Review of a minibinder against a ChsH2 C-terminal OB-fold domain-containing protein

The binder covered a face of beta strands, with neighboring loops and part of a helix, on a ChsH2 C-terminal OB-fold domain-containing protein from Pseudomonadota. This surface mixed nonpolar side chains with tyrosines, charged groups and exposed backbone.

Target sequence: MTEHPQAASALLPQQEYFAHLADGRFMIQRSRSSGEYVFYPRVAAPRTGAQDLEWVAASGRGTVYATTVMRVRPPAAPYNVCLVELEEGPRMMSRVEGIGPEDVQVGMAVRARIIRDDAGEPLVVFEPAGPSDAGIGQGRAAQ

Starting binder, 90 residues with three helices: MSKLAKDLLEFADDLERDMVRFIREKILPESNEGALRLAGIEFEEMYQEIIDLDKLEISDELAKILYEDLKRVFKFRFKEMIRHFGHGLN

In silico complex, binder last:
């Protein structure tokens, strides 16, 4: 990956995102000029058009914005699919693991976890946040 | 910024809201394989609206960047949807 990203590359921002995930880092973008956090990966800030997006570590904290239980034929077990609103503002599609899928509720606090799918590709999922996760204000300085 | 670049920013913002609303109100309540297939059809129709913008003569450099971003983000969202809705089906 070069240190001089070109605006015309359709794959470069998404490649960078997945490279970060492969390194165990959940990174999102932020505009230097407006401070707006951005997800999904792109070249220009969505409100302003500014080409000043930088990668920053996401806190990993979020809130379930919308949720459902995917019911499947046995022997497969039902599972959750949801929209998560990140603490930083963006909403992303994901799922909550580590609790019964029917126990996932709108408004629930969650934290991100990076997993690998069956093809080995990295993916962000969420798990219920413990009470002490809320309000941990330590910024990520070196990600 | 040009009028076209401003229009593309507005279109992308509208599409974002429409997609989030569609997921919340139409896709999530269905919660089955048929609903995912139907949602895929709807997403393809939305993507056709995006690529129909190719009919515009986009000479403005920022507008070109915004147009490519629009296509890139839409495809990423669709792929992400498939990865999560398809999780328990294989």

All structures and changes in binding described here were computed, and none was measured. Each variant was made from, and compared with, the best design so far, called the template. All substitutions were in the binder.

1. In p.Leu28Pro/p.His87Trp, the original leucine lay against target Ala66, Thr67, Thr68 and Val81, with a backbone hydrogen bond to Thr68, and the histidine against Tyr79 and Arg95. The variant ranked far lower. Proline only grazed Thr68, and tryptophan found no lasting partner. Proline's short reach and missing amide hydrogen may have mattered, but neither substitution was isolated.

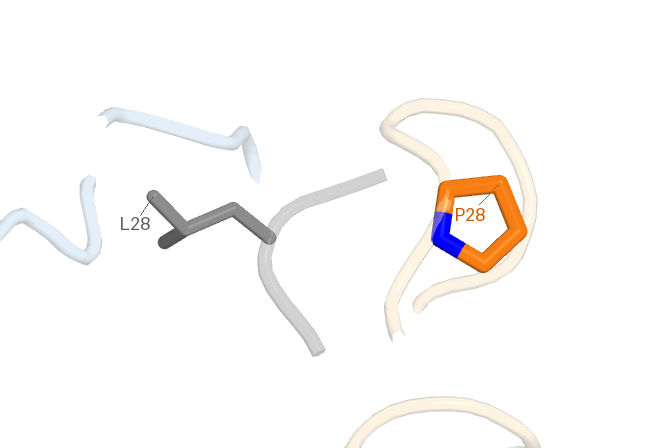
The p.Leu28Pro site with the old binder laid onto the new pose, old side chain gray and new orange; target residues, otherwise blue, were too distant to draw. Only one of the repeated predictions is pictured each time, with dashes for its possible hydrogen bonds; the description keeps to bonds found in a majority of the models.

2. The pair p.Phe76Val/p.Lys79Thr replaced a ring nestled among target Gln14, Tyr17, Phe18 and Phe39 through Pro41, and a lysine without steady contact. The ranking was essentially unchanged, and the template stayed. Valine reached only Gln14 and Tyr40; the contacts did not explain why this cost so little.

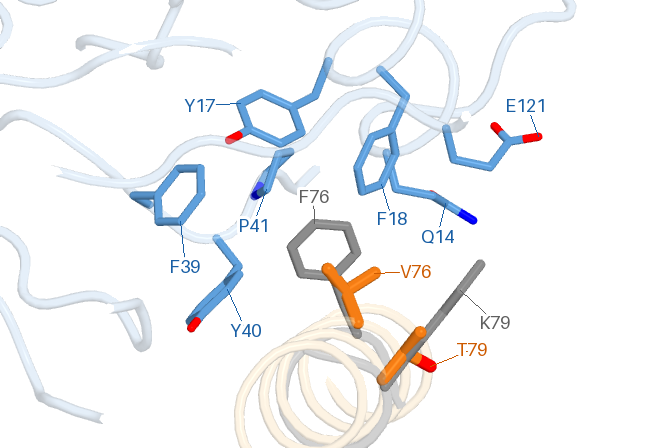
The p.Phe76Val/p.Lys79Thr sites with target Gln14, Tyr17, Phe18 and Tyr40.

3. The substitution p.Glu80Lys reversed the charge of a third-helix residue resting on target Tyr40. It was computed to be strongly unfavorable. Lysine lay against target Phe18 instead, and the binder's Leu9 and Leu62 lost loop contacts. A positive charge may have been poorly suited to this arginine-rich face.

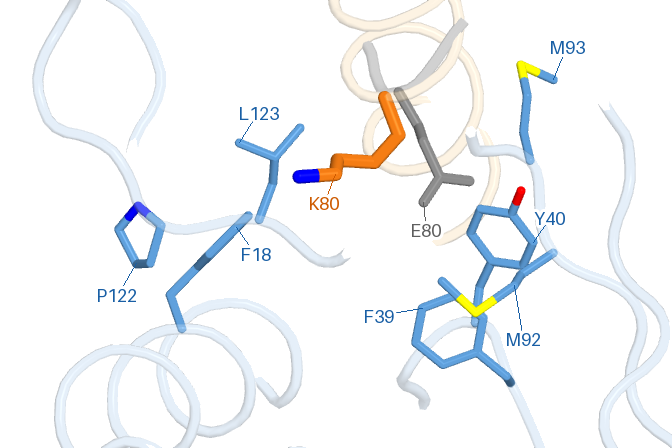
The p.Glu80Lys site with target Phe18, Tyr40 and Met93.

4. Before p.Ser31Thr/p.Asn32Asp, the serine leaned on target Met70, which the asparagine just brushed. The variant ranked level with the template and was not kept. Threonine formed a backbone-to-backbone hydrogen bond with target Arg71, perhaps offset by packing lost elsewhere.

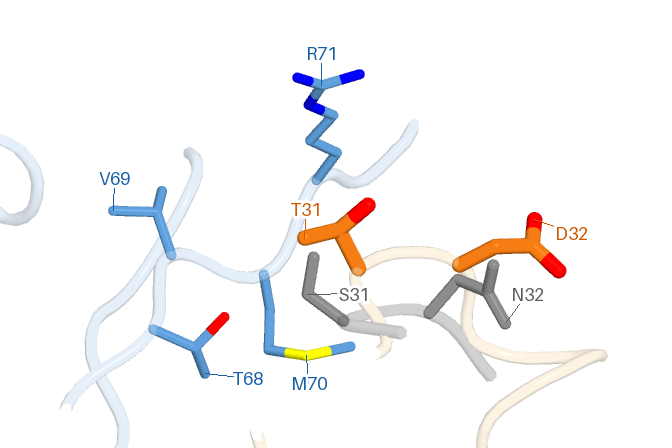
The p.Ser31Thr/p.Asn32Asp sites with target Thr68 through Arg71.

5. In p.Phe85Leu/p.His87Lys, the outgoing phenylalanine touched target Met70, Val81 and Met93, and the histidine Tyr79 and Arg95. This variant ranked higher and became the template. Leucine retained Met70, Val81 and a backbone hydrogen bond to Tyr79, while lysine kept both partners despite sharing Arg95's charge. Binder Ser31 gained a backbone bond to target Arg71, but the contacts offered no clear cause for the improvement.

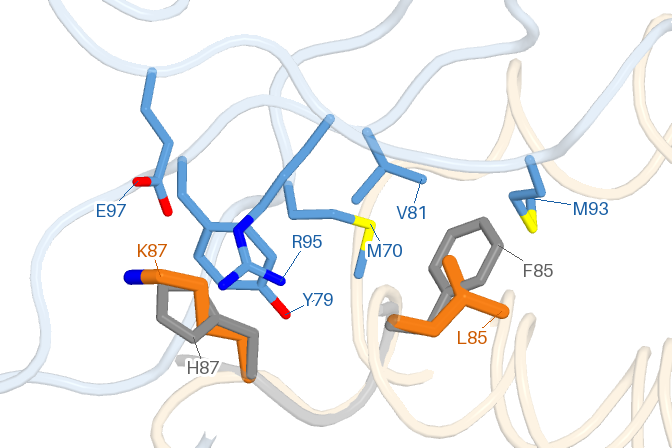
The p.Phe85Leu/p.His87Lys sites with target Met70, Tyr79, Val81 and Arg95.

6. The pair p.Ile23Glu/p.Leu85Gln exchanged an isoleucine on target Leu83 and Met93 and a leucine on Met70 and Val81. It ranked lower. The pose shifted, glutamate had no stable contact, and glutamine touched only target Tyr79. Polar groups probably matched this hydrophobic patch poorly, though either substitution could have been responsible.

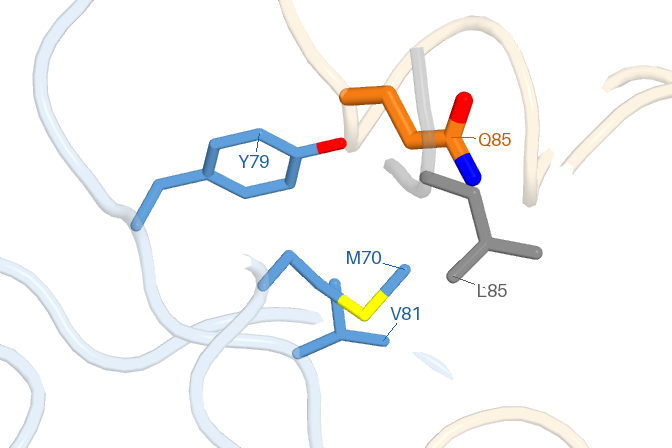
The p.Leu85Gln site with target Met70, Tyr79 and Val81.

7. The histidine replaced in p.His84Phe contacted target Val81, Ser94, Arg95 and Leu123, hydrogen bonding to Arg95. The change was computed to be favorable and was carried forward. Phenylalanine sat against Met93, Ser94, Arg95 and Leu123, suggesting that a nonpolar ring was worth more here than the hydrogen bond.

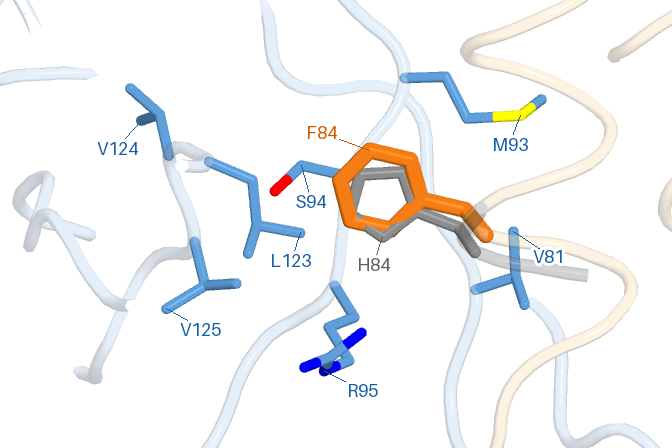
The p.His84Phe site with target Met93, Ser94, Arg95 and Leu123.

8. In p.Arg24Asn/p.Arg77Tyr, binder Arg24 had lain along target Tyr65 and Ala66, hydrogen bonding to the tyrosine, while binder Arg77 touched Tyr40. The result was a lower rank. The new tyrosine still met Tyr40, but asparagine scarcely reached the strand, making its shorter side chain the likelier cause.

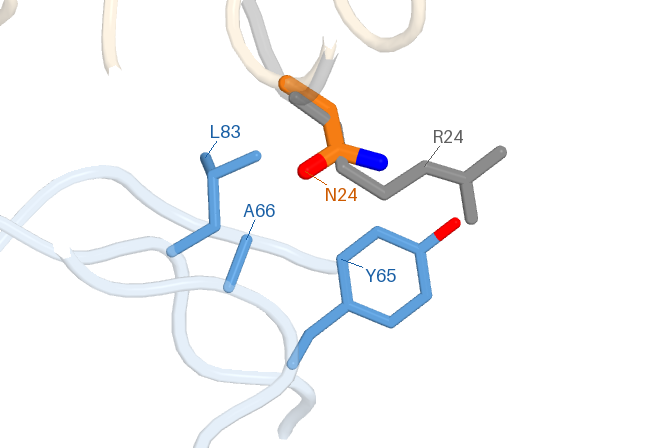
The p.Arg24Asn site with target Tyr65, Ala66 and Leu83.

9. With p.Ile23Phe, an aromatic ring replaced the isoleucine on target Leu83 and Met93. This was computed to be unfavorable. Phenylalanine lost both partners and only skimmed target Val81. Together with variant 6, this suggested that the site depended on isoleucine's shape as well as its nonpolar character.

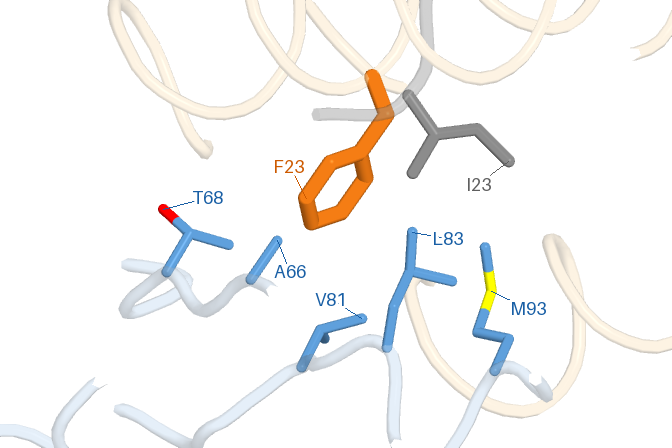
The p.Ile23Phe site with target Val81, Leu83 and Met93.

10. The pair p.Ile65Met/p.Phe84Ser altered an isoleucine on target Val43 and the ring against Met93, Ser94, Arg95 and Leu123. It ranked below the template. Methionine added target Ala44 and Gln51, whereas serine kept only Met93. Losing the ring plausibly outweighed any gain along the loop.

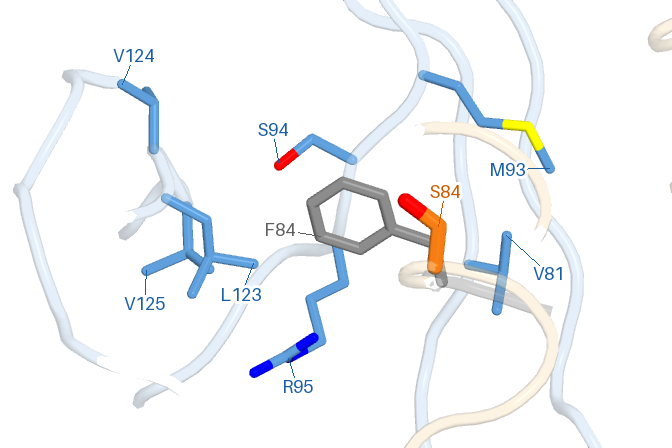
The p.Phe84Ser site with target Met93, Arg95 and Leu123.

11. Before p.Leu28Lys/p.Glu33Pro, the leucine covered target Ala66 through Thr68 and Val81, and the glutamate formed a salt bridge with Arg73. The variant ranked far lower. Lysine made only glancing contact with Thr68, and the salt bridge vanished. As in variant 1, lost leucine packing was a likely cause, again confounded by a second substitution.

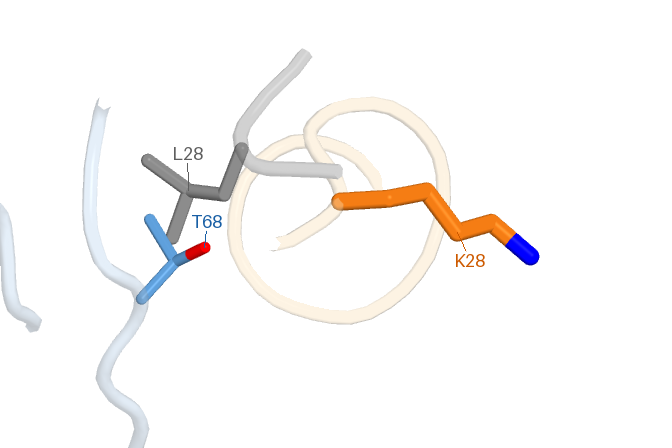
The p.Leu28Lys site with target Thr68, the old binder laid onto the new pose.

12. In p.Tyr47Arg/p.Leu62Tyr, the original tyrosine had no steady partner, and the leucine lightly touched target Gly49 and Gln51. The pair was computed to be favorable and entered the template. Binder Arg47 made no lasting contact, but Tyr62 hydrogen bonded to target Gln51 and the Gly49 backbone. The pose also shifted: binder Ile23 left target Leu83 and Met93, while binder Ile27 reached Met70 and binder Leu28 reached Arg71 and Val72. The new bonds, the new seating or both may have helped.

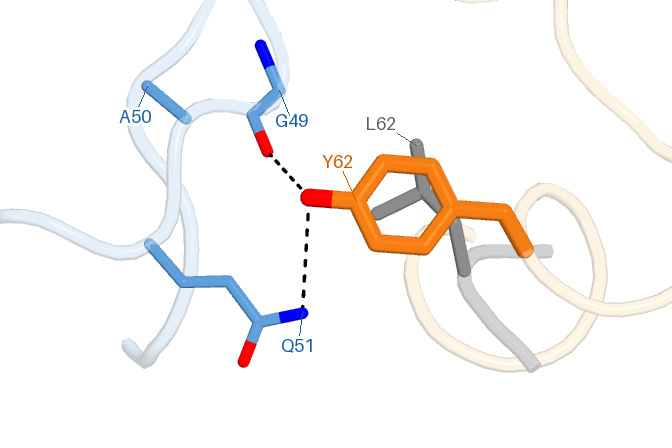
The p.Leu62Tyr site with target Gly49, Ala50 and Gln51.

13. The pair p.Arg83Leu/p.Phe84Trp replaced an arginine bonded to target Asp117 and the Glu121 and Pro122 backbone, and the ring beside Met93 and Arg95. The rank held steady, and the template was retained. Leucine kept only target Leu123, while tryptophan added Val125 and hydrogen bonds to Tyr79 and the Met93 backbone. Gains and losses may have canceled.

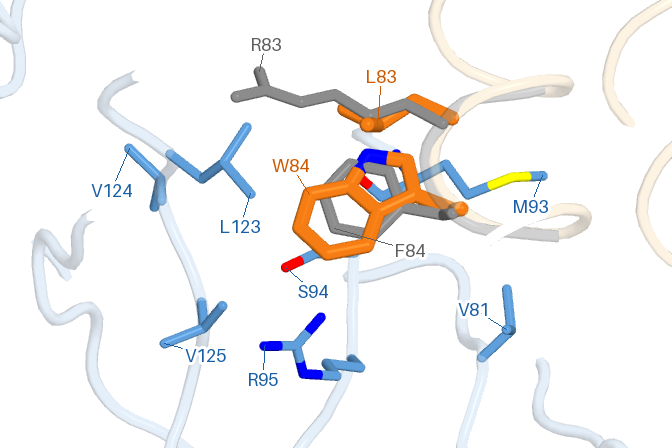
The p.Arg83Leu/p.Phe84Trp sites with target Met93, Arg95, Leu123 and Val125.

14. The substitution p.Leu66Phe enlarged a side chain resting on target Gly49. It was computed to be neutral and was not adopted. Phenylalanine also reached target Ala44, but binder Tyr62 lost its hydrogen bonds, possibly an even trade.

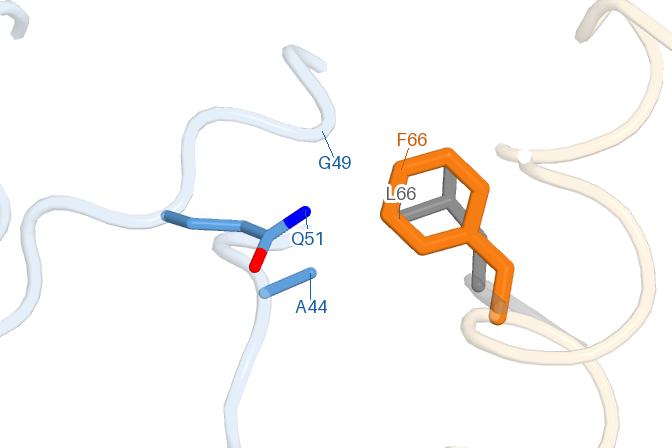
The p.Leu66Phe site with target Ala44, Gly49 and Gln51.

15. In p.Arg37Tyr/p.Lys87Leu, the arginine had hydrogen bonded to the target's Thr67 backbone, and the lysine lay against Tyr79 and Arg95. Neither was kept, as the variant ranked about the same. Tyrosine merely brushed target Ala66, while leucine preserved lysine's contacts, suggesting that these did not require a charge.

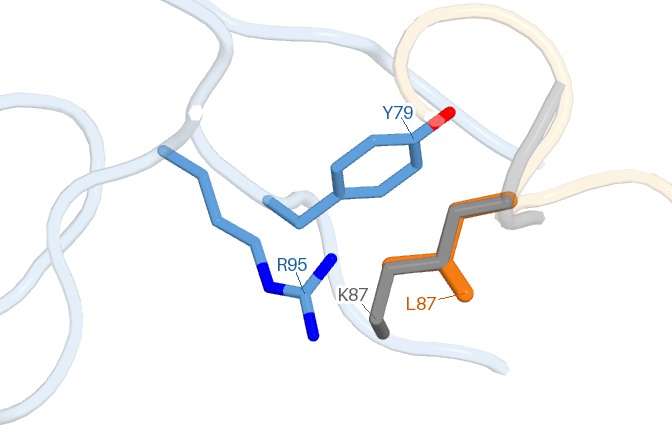
The p.Lys87Leu site with target Tyr79 and Arg95.

16. The pair p.Ser31Asn/p.Glu45Asp changed a serine that touched target Met70 and bonded to the Arg71 backbone, and a glutamate salt-bridged to Arg91. Predicted binding was much the same, leaving the template in place. Both new residues maintained those interactions, probably because their chemistry resembled the old.

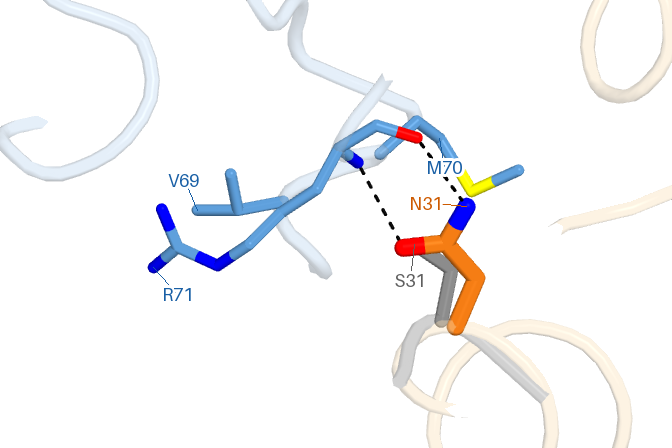
The p.Ser31Asn site with target Val69, Met70 and Arg71.

17. The ring exchanged in p.Phe76Arg sat among target Gln14, Tyr17, Phe18, Tyr40 and Pro41. The variant ranked alongside the template and was set aside. Arginine retained Gln14, Phe18 and Tyr40 and hydrogen bonded to Gln14. With valine also tolerated earlier, this position appeared permissive.

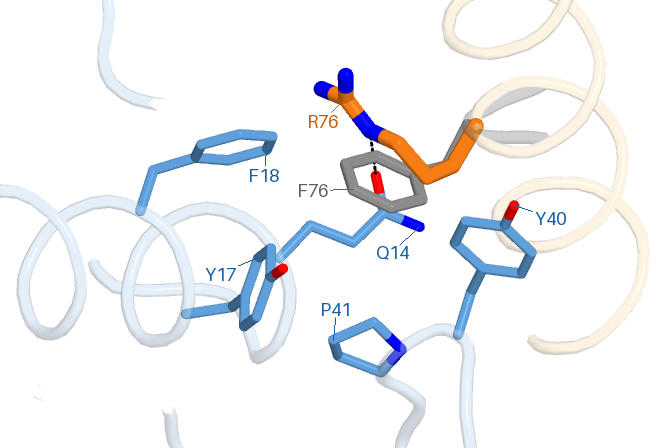
The p.Phe76Arg site with target Gln14, Tyr17, Phe18 and Tyr40.

18. Before p.Tyr62Met/p.Gly88Ile, the tyrosine hydrogen bonded to target Gly49 and Gln51, and the glycine backbone to Tyr79. The pair was computed to be neutral and was not retained. Methionine hardly reached Gln51, while isoleucine rested on target Val72 and Tyr79. Either the new packing compensated, or the tyrosine's bonds mattered little.

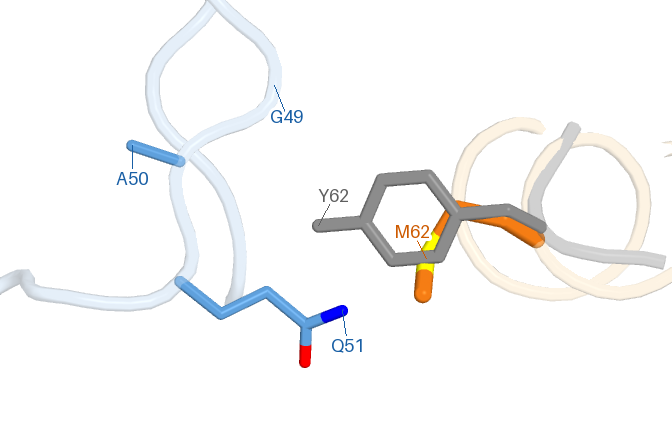
The p.Tyr62Met site with target Gly49, Ala50 and Gln51.

19. The substitution p.Glu42Ala shortened a glutamate that hydrogen bonded to target Tyr40 and touched Leu83. The ranking barely moved, and the template stood. Alanine had no steady contact, suggesting that glutamate contributed little overall, perhaps because burying its charge offset its bond.

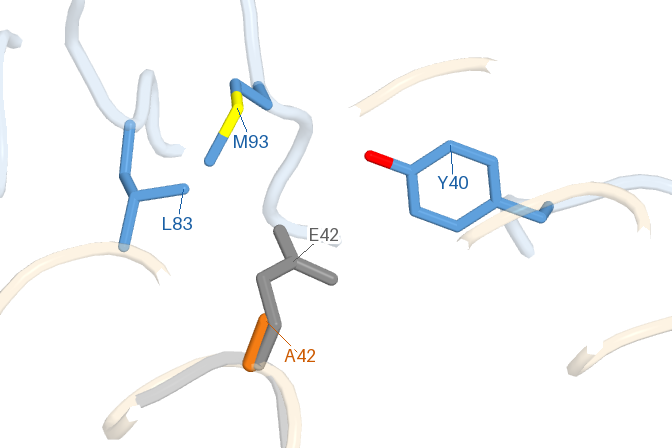
The p.Glu42Ala site with target Tyr40, Leu83 and Met93.

The best design was variant 12, carrying p.Tyr47Arg/p.Leu62Tyr/p.His84Phe/p.Phe85Leu/p.His87Lys. It ranked far higher than the start, and its interface was predicted with confidence.

Final sequence: MSKLAKDLLEFADDLERDMVRFIREKILPESNEGALRLAGIEFEEMRQEIIDLDKLEISDEYAKILYEDLKRVFKFRFKEMIRFLGKGLN

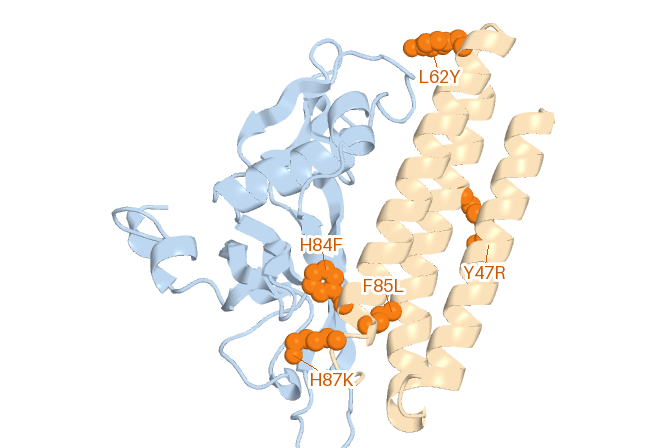
The final complex, target pale blue and binder pale orange, with side chains that differ from the start as orange spheres.

The predictions favored nonpolar coverage of the target's strands. The clearest preference was for a hydrophobic aromatic ring at binder position 84, against target Met93, Arg95 and Leu123; phenylalanine there was the only improvement isolated by a single substitution. Leucine at 85, over target Met70 and Val81, and tyrosine at 62, beside Gly49 and Gln51, each belonged to a favorable pair. In the final pose, binder Leu38 and Ile41 also covered the strands and binder Asp69 bonded to the target's Val43 and Ala44 backbone, although these were never varied. Binder positions 31, 42, 76 and 87 tolerated some change.

The predictions argued most directly against lysine in place of binder Glu80 and phenylalanine in place of Ile23. Paired variants also cautioned against serine at 84, glutamine at 85, shortening Arg24 and replacing Leu28 with proline or lysine. All of these penalties arose before the pose shifted in variant 12, so those at 23, 24 and 28 in particular may apply only to the earlier seating.